# Notebook: a nanobody against corrinoid adenosyltransferase

Target, corrinoid adenosyltransferase from Pseudomonadota (possibly one domain of it): MGNRLSKLTTRTGDAGETGIAGNRRLSKFHPRIQAIGDVDELNCCVGVLRSHPLPAPLQPVLERIQQELFNLGGELAMPECHLINAEHVDALEAETDRFNASLPPLKDFVLPGGGAAAAAAHMARAVCRRAERSVWAAHAEEALRPALAQYLNRLSDLMFVFCRLLAREAAHDEVLWNKPAAPGSGHPATDGEQGE

Starting nanobody (VHH), the first template: EVQLVESGGGLVQPGGSLRLSCAASGGTRSIILIGWFRQAPGKEREFVAAINRISGTRAYADSVKGRFTISADNSKNTAYLQMNSLKPEDTAVYYCAKIDPYRDNDWGQGTLVTVSS

In silico complex, binder last:
């Protein structure tokens, strides 16, 4: 009779097992998965840009951006983790202003050719604009903090400024050859097509 | 095969302090984002704090801002949650997690924190 030979304990072990259920398994159609993928691709594009010879002031900025893009992806995966904030958005604006202040009026970019680094920056800019649209699509399905899209919006502006800076660097290096039409010559400076 | 082990939980009086540790092993180079989450009985698990070990960026839930501090010691592959000014509503099982935007998160088994007089 009295056969209770063992006690059953279900405390923290059961809680730990339910913690495993906290892993998110979203469908590949979920717009948040698309946004995560687009931000990952953007970060890869920044990595490709960084593999080129760049003016020294650009590298630490791009290093910080890659860390922030990883954090942005983390917040997309776990939206309660508020990893991208106003200070990150403000920093992008400040860097854009700083680098833009050293550039001449936009029409000067009609003359210089592109070059590999400028082309990589243009790719990063374009992918950044797509990532921003993907974040808005994810937001429409399930609300996200405004800082995420704002960060990507400002980042595309900074990438455009880098496109200009890098194209001018390449043109300066080519001055001795004075080509009739350089590849990748941009539109007149008054066309603000970047940033959208 | 990342393994996360929480420690430092216990019983503490309101207004008191505790420090939780999350020791990571196995493939720890891949751990960039570490977070703390908690689950009170009968409630859903909620976010508490997170840190990017590389950049130092930190995030906190509004309910713990100003009272809790997350940090990391990369030489020990350990994240810490310093909990000050503890309240009865902080009573929960606290979980450490590796947050990965590209794969499922890895979770620890939890450590119990009880705040009561």
């Amino acid at each position: 009779m009295g056969n209770r030979l063992s006690k059953l304990t279900t405390r923290t072990g059961d809680a730990g097992e339910t913690g495993i259920a906290g892993n998110r398994r979203l469908s590949k159609f979920h717009p948040r998965i698309q946004a995560i993928g687009d931000v990952d691709e953007l970060n890869c594009c920044v990595g490709v840009l960084r593999s080129h010879p760049l003016p020294a002031p650009l590298q630490p900025v791009l290093e910080r951006i890659q860390q922030e893009l990883f954090n942005l992806g983390g917040e997309l995966a776990m939206p309660e983790c508020h990893l991208i904030n106003a200070e990150h958005v403000d920093a992008l604006e400040a860097e854009t202003d700083r680098f833009n202040a050293s550039l001449p009026p936009l029409k000067d970019f009609v003359l210089p050719g592109g070059g590999a680094a400028a082309a990589a920056a243009h790719m990063a800019r374009a992918v950044c604009r797509r990532a921003e649209r993907s974040v808005w699509a994810a937001h429409a399905e399930e609300a996200l903090r405004p800082a995420l899209a704002q960060y990507l919006n400002r980042l595309s502006d900074l990438m455009f400024v880098f496109c200009r800076l890098l194209a001018r660097e390449a043109a300066h290096d080519e001055v001795l050859w004075n080509k009739p039409a350089a590849p990748g010559s941009g539109h007149p400076a008054t066309d603000g097509e970047q940033g959208e | 095969e990342v393994q996360l082990v929480e420690s430092g939980g216990g019983l503490v009086q309101p207004g008191g302090s505790l420090r939780l540790s999350c020791a990571a092993s196995g493939g720890t180079r891949s751990i960039i984002l570490i977070g703390w989450f908690r689950q009170a009985p009968g409630k859903e698990r909620e976010f508490v704090a997170a840190i990017n070990r590389i950049s130092g960026t930190r995030a906190y839930a509004d309910s713990v801002k100003g009272r809790f501090t997350i940090s990391a010691d990369n030489s020990k592959n350990t994240a810490y949650l310093q909990m000050n000014s503890l309240k009865p509503e902080d009573t929960a099982v606290y979980y450490c997690a590796k947050i990965d935007p590209y794969r499922d998160n890895d979770w620890g088994q939890g450590t119990l924190v009880t705040v009561s007089s």

Every structure and outcome below is computed by a structure prediction model, and none has been tested by experiment. Residues are numbered sequentially along each chain shown, not by an antibody scheme.

## CDR3 and the centre of CDR1

If A59L, I99D, P101T and N105Q are made together, the binder is predicted to bind the target far worse. A59 is in CDR2 and the other three are in CDR3. In the template, A59 packs against the target's H82 and L83, and P101 against F70, G73 and G74. I99 lies only lightly against M78, and N105 lightly against N23. The model finds no settled placement for the variant, so the new side chains have no contacts that can be trusted. One plausible strain is I99D, which puts a charge beside the nonpolar M78, but nothing here separates the four mutations. The template stays as it was.

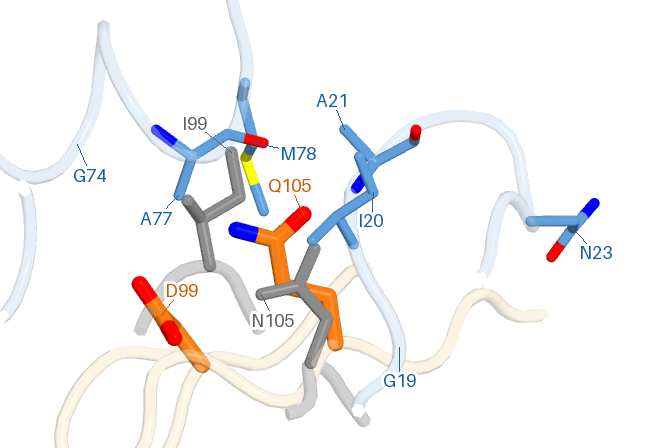
Close-up of N105Q and I99D near target residues N23, A21 and M78, with the old side chains gray, the new ones orange and the target's residues blue. Only one of the repeated predictions is pictured each time, with dashes for its possible hydrogen bonds; the text follows the consensus of the predictions, so the two can differ.

The L33F variant is predicted to lose a large amount of affinity for the target. L33 sits in CDR1, where its side chain packs on the target's F70 and L83. Phenylalanine is also nonpolar, so loss of greasy character is not the issue. The likelier problem is size, since a bulky ring may not fit where leucine does. The model again gives no reliable pose, which leaves that reading as an inference. L33 is kept.

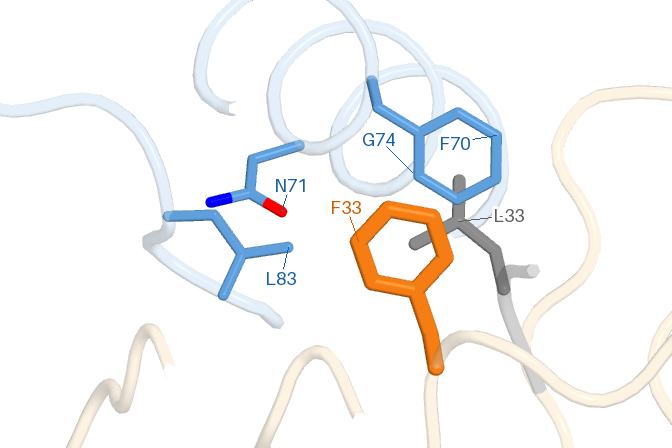
Close-up of L33F with target residues F70, N71, G74 and L83.

Bearing the N105F substitution, the binder is predicted to bind the target more strongly. In the template this CDR3 asparagine makes only a light contact with the target's N23. F105 packs on A21 instead. A probable reason is that a large nonpolar ring suits the small nonpolar alanine better than a polar amide does. This mutation is carried forward, and the template now has F105.

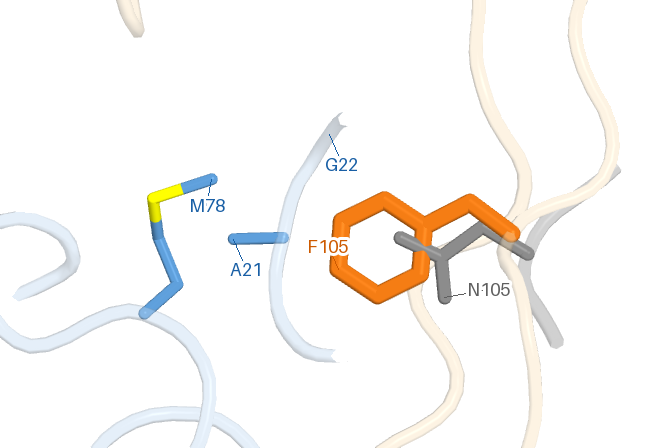
Close-up of N105F with target residues A21, G22 and M78, the old binder laid onto the new pose.

The Y102R variant shows essentially unchanged predicted binding to the target. Y102, in CDR3, packs on the target's I36, D40 and F70. R102 keeps only the packing on D40, so the contacts with I36 and F70 disappear at no visible cost. The inference is that those two contacts contribute little in this pose. With no gain to justify a change, the template keeps Y102.

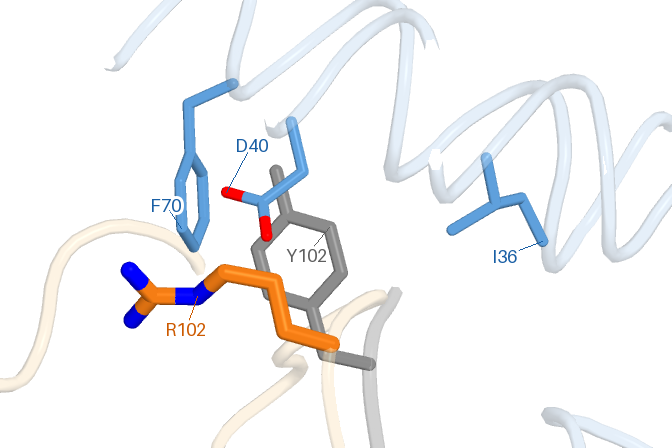
Close-up of Y102R with target residues I36, D40 and F70.

## CDR1, CDR2 and the R25 edge

With L33M, N52R, I54M and R58K in place, the target is predicted to be engaged far worse than by the template. L33 now packs on F70, N71 and L83. The other three residues are in CDR2: N52 packs on N71 and hydrogen-bonds to Q67 and N71, I54 packs on Q67, and R58 lies lightly against H82. No dependable pose emerges for the variant, so the fate of these contacts is unknown. N52R may matter, because it replaces a compact side chain in a hydrogen-bonding position with a long, charged one. The four mutations arrive together, however, and blame cannot be assigned. None is kept.

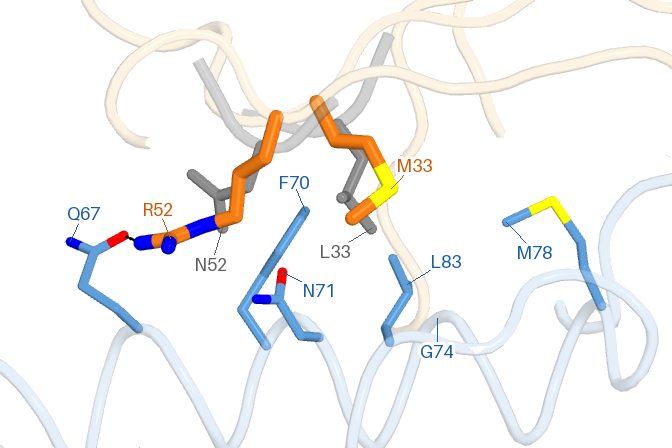
Close-up of L33M and N52R with target residues Q67, F70, N71 and L83.

If D104P is made, the binder is predicted to bind the target about equally well. D104 is a CDR3 residue that forms a salt bridge with the target's R25. Proline has no charge to offer, and P104 makes no lasting contact with the target. Since the outcome barely moves, the salt bridge probably adds little to predicted binding. The template keeps D104.

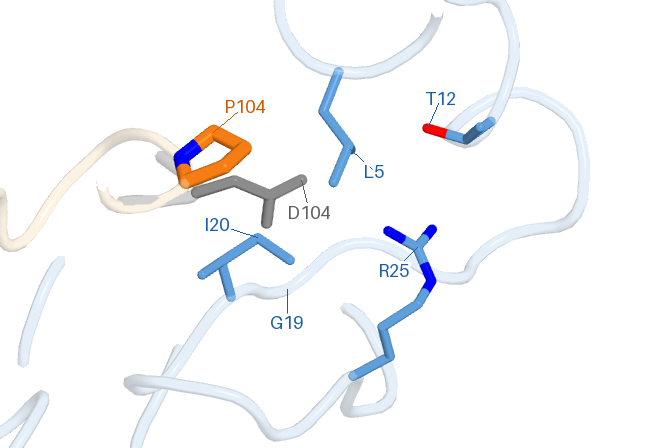
Close-up of D104P with target residues G19, I20 and R25.

The L33G variant is predicted to lose affinity for the target, and by a large margin. Here the model does show the consequences. Packing on N71 and L83 is gone, and G33 only grazes F70. Y102 also loses its packing on F70, while I99 gains packing on M78, which is not enough to compensate. Glycine has no side chain to fill the space leucine occupied, and this is the likely cause. L33 remains in the template.

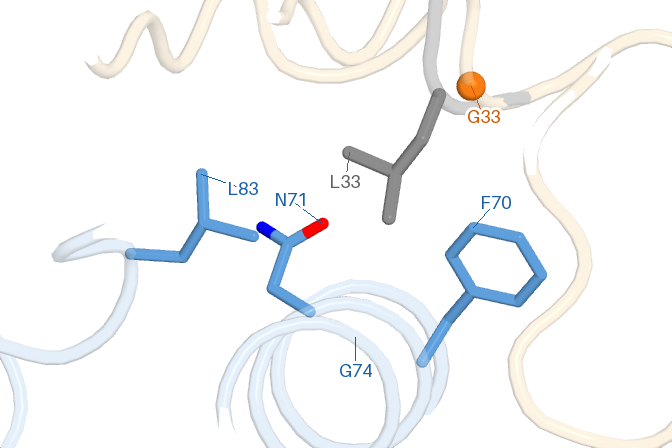
Close-up of L33G with target residues F70, N71, G74 and L83.

Bearing the Y102D substitution, the binder is predicted to bind the target with about the same strength. The tyrosine's packing on I36, D40 and F70 is replaced by an aspartate close to D40, a residue of the same negative charge. That looks unfavourable on paper, yet the prediction hardly changes. Together with Y102R, this suggests that position 102 is tolerant in this template, whichever charge it carries. Y102 stays.

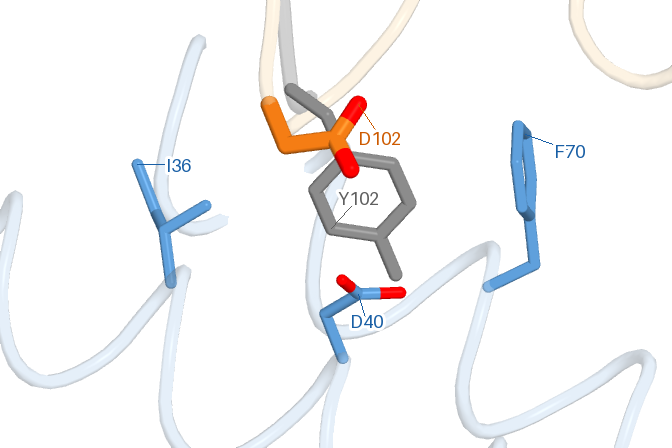
Close-up of Y102D with target residues I36, D40 and F70.

The variant with L33V, S55G, R58Y and D104Y shows much weaker predicted binding to the target. V33 still packs on F70 but loses N71 and L83. In CDR2, G55 keeps a light touch on Q67 and loses the one on N71, while Y58 no longer has a lasting contact. In CDR3, Y104 gives up the salt bridge with R25 and packs on T12 and T18. The shorter valine side chain may account for part of the loss, as it reaches less of the target than leucine. The other three mutations are not ruled out. The template is unchanged.

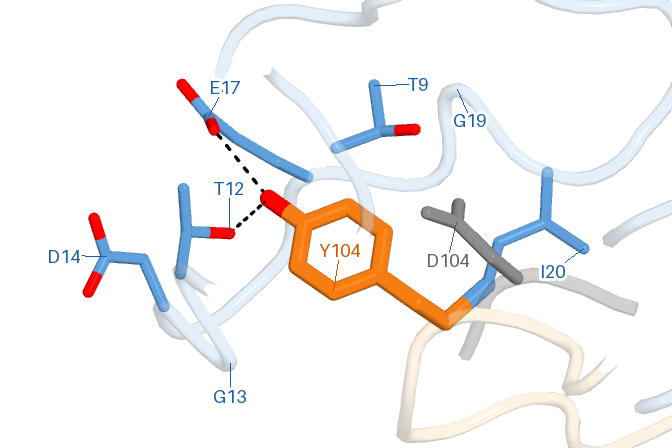
Close-up of D104Y with target residues T12, G19 and I20.

With L33S, I54P, T57V and Y102F in place, the target is predicted to be engaged far worse than by the template. Before the change, L33 packs on F70, N71 and L83, I54 on Q67, T57 on L83, and Y102 on I36, D40 and F70. The variant has no trustworthy pose in which to follow them. L33S is a reasonable suspect, since it puts a small polar side chain where a larger nonpolar one packs, but the group was not taken apart. All four are set aside.

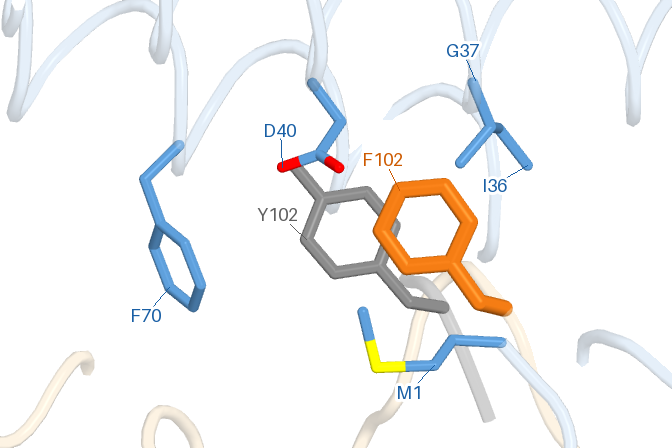
Close-up of Y102F with target residues I36, D40 and F70.

## The CDR3 tip and the Q67 patch

If P101W is made, the binder is predicted to bind the target worse, a plain loss rather than a drastic one. P101 packs on F70, G73 and G74. W101 packs on I36, D40, F70 and G73, so it gains two neighbours and loses G74. The whole pose shifts, and Y102 loses its packing on F70. The large indole probably needs more room than the compact proline, forcing the rearrangement. More contacts at one residue do not make a better interface here. P101 is retained.

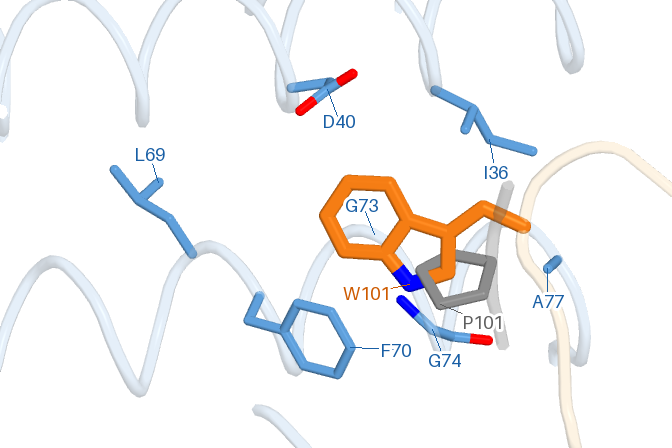
Close-up of P101W with target residues I36, D40, F70, G73 and G74.

The I54Y variant is predicted to gain affinity for the target. I54, in CDR2, packs on Q67, whereas Y54 makes only a slight contact with it, and the binder's pose shifts. On contacts alone this looks like a step back, so they do not explain the gain. The mutation is carried forward, and the template now has Y54 and F105.

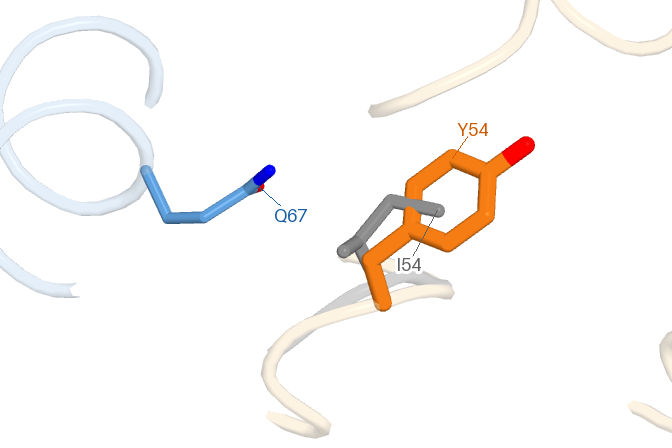
Close-up of I54Y with target residue Q67, the old binder laid onto the new pose.

Bearing G56R, Y102R, D104P and F105L, the binder is predicted to bind the target more strongly. G56, in CDR2, has no lasting contact with the target, and neither does R56. In CDR3, R102 gives up I36 and F70 but packs on D40 and forms a salt bridge with it. D104 only brushes G19 in this template, while P104 packs on it. L105 keeps the packing on A21, and its backbone hydrogen-bonds to N23. The pose shifts again, and Y54 now packs on Q67.

The pairing of opposite charges at R102 and D40 may help, but the credit belongs to the group. Y102R and D104P each changed little when made alone in an earlier template, and G56R and F105L have not been tested singly. All four mutations enter the template.

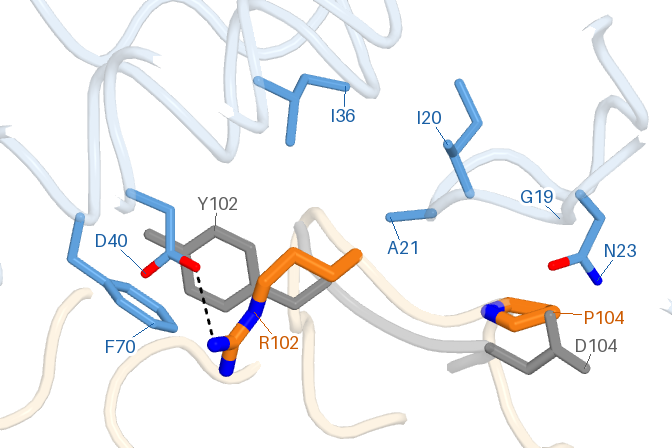
Close-up of Y102R and D104P with target residues G19, D40, I36 and F70.

## The H82 and L83 loop, and back to CDR3

The A59W variant shows greatly reduced predicted binding to the target. A59 packs on C81, H82 and L83. W59 packs on N71 and L83, and its side chain hydrogen-bonds to the backbone of H82. Those gains come with a shifted pose and losses elsewhere: L33 no longer packs on L83, F47 no longer packs on M78, and N52 loses its hydrogen bond to N71. The likely cause is bulk, with tryptophan taking up space that alanine leaves free. A59 stays.

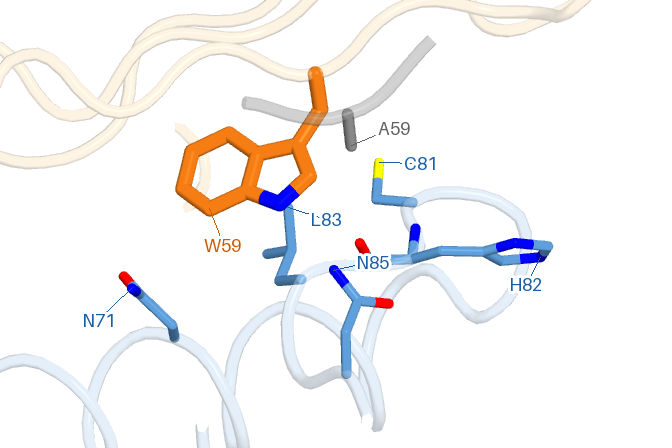
Close-up of A59W with target residues N71, C81, H82 and L83.

With P101D in place, the target is predicted to be engaged far worse than by the template. D101 packs on I36 and G73, losing F70 and G74. Nearby, I99 loses its packing on M78 and R102 its packing on D40. A charged aspartate is probably a poor substitute for proline beside the aromatic F70. P101 is kept.

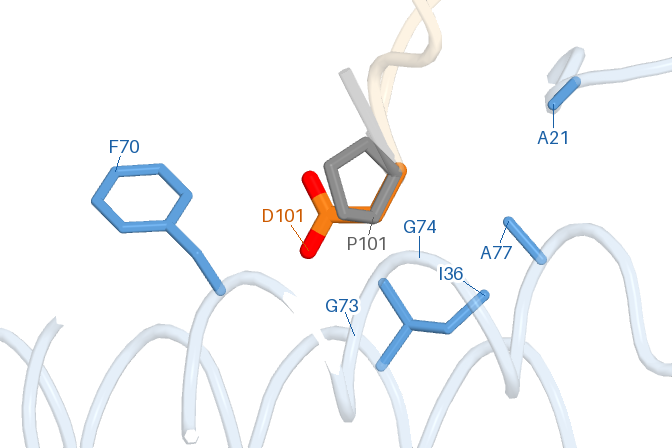
Close-up of P101D with target residues I36, F70, G73 and G74.

If L33M, Y54W, T57I and L105Q are made together, the binder is predicted to bind the target far worse. The contacts give little warning of this. M33 still packs on F70, N71 and L83, and W54 still packs on Q67. I57 keeps L83 and adds H88. Q105 keeps A21, but the backbone hydrogen bond to N23 is replaced by one from its side chain to the backbone of G22. None of this accounts for so large a drop, and no single mutation can be blamed. The template stands.

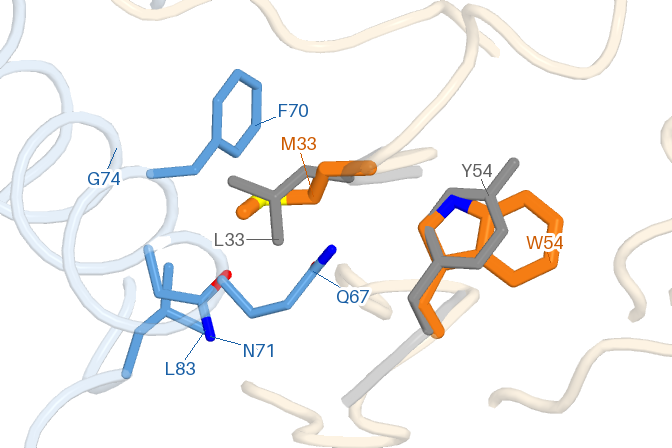
Close-up of L33M and Y54W with target residues Q67, F70, N71 and L83.

The best design overall is therefore the template carrying I54Y, G56R, Y102R, D104P and, at position 105, leucine in place of the original asparagine. It is predicted to bind far better than the starting nanobody.

Best design: EVQLVESGGGLVQPGGSLRLSCAASGGTRSIILIGWFRQAPGKEREFVAAINRYSRTRAYADSVKGRFTISADNSKNTAYLQMNSLKPEDTAVYYCAKIDPRRPLDWGQGTLVTVSS

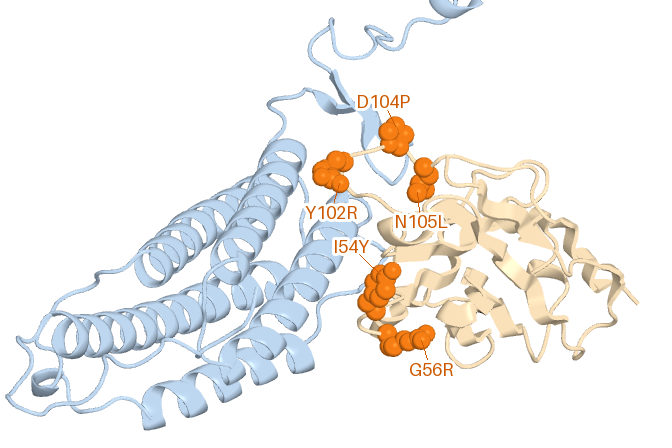
The whole final complex, target pale blue and binder pale orange, with the side chains that differ from the start shown as orange spheres.

## What this target wants from a binder

The predictions favor a nonpolar side chain of leucine's size at position 33, against the target's F70, N71 and L83. Phenylalanine and glycine each fail there alone. Methionine, valine and serine appear only in groups that fare far worse, so their own effects remain uncertain.

Position 101 favors compact, uncharged proline beside F70, G73 and G74. Tryptophan is predicted to be worse and aspartate far worse. Position 59 favors small alanine against the loop of C81, H82 and L83. Tryptophan costs a great deal there, and leucine is untested alone.

Position 105 favors a nonpolar side chain over A21. Phenylalanine improves on asparagine by itself, and leucine belongs to a group that improves further. Glutamine appears only in groups that lose. At position 54, near Q67, tyrosine is favored over isoleucine, though the contacts do not show why.

Positions 102 and 104 look more forgiving. Arginine at 102 can pair with the target's D40, and proline at 104 can pack on G19, but the benefit of each is unproven on its own. N52, which hydrogen-bonds to Q67 and N71, is best left alone as a precaution, because its only replacement came within a losing group.

What the predictions advise against is bulk at 59 or 101, charge at 101, and either a larger ring or no side chain at 33. They also warn against judging a mutation by its new contacts alone: tryptophan at 59 and at 101 both gain some, and both are predicted to weaken binding.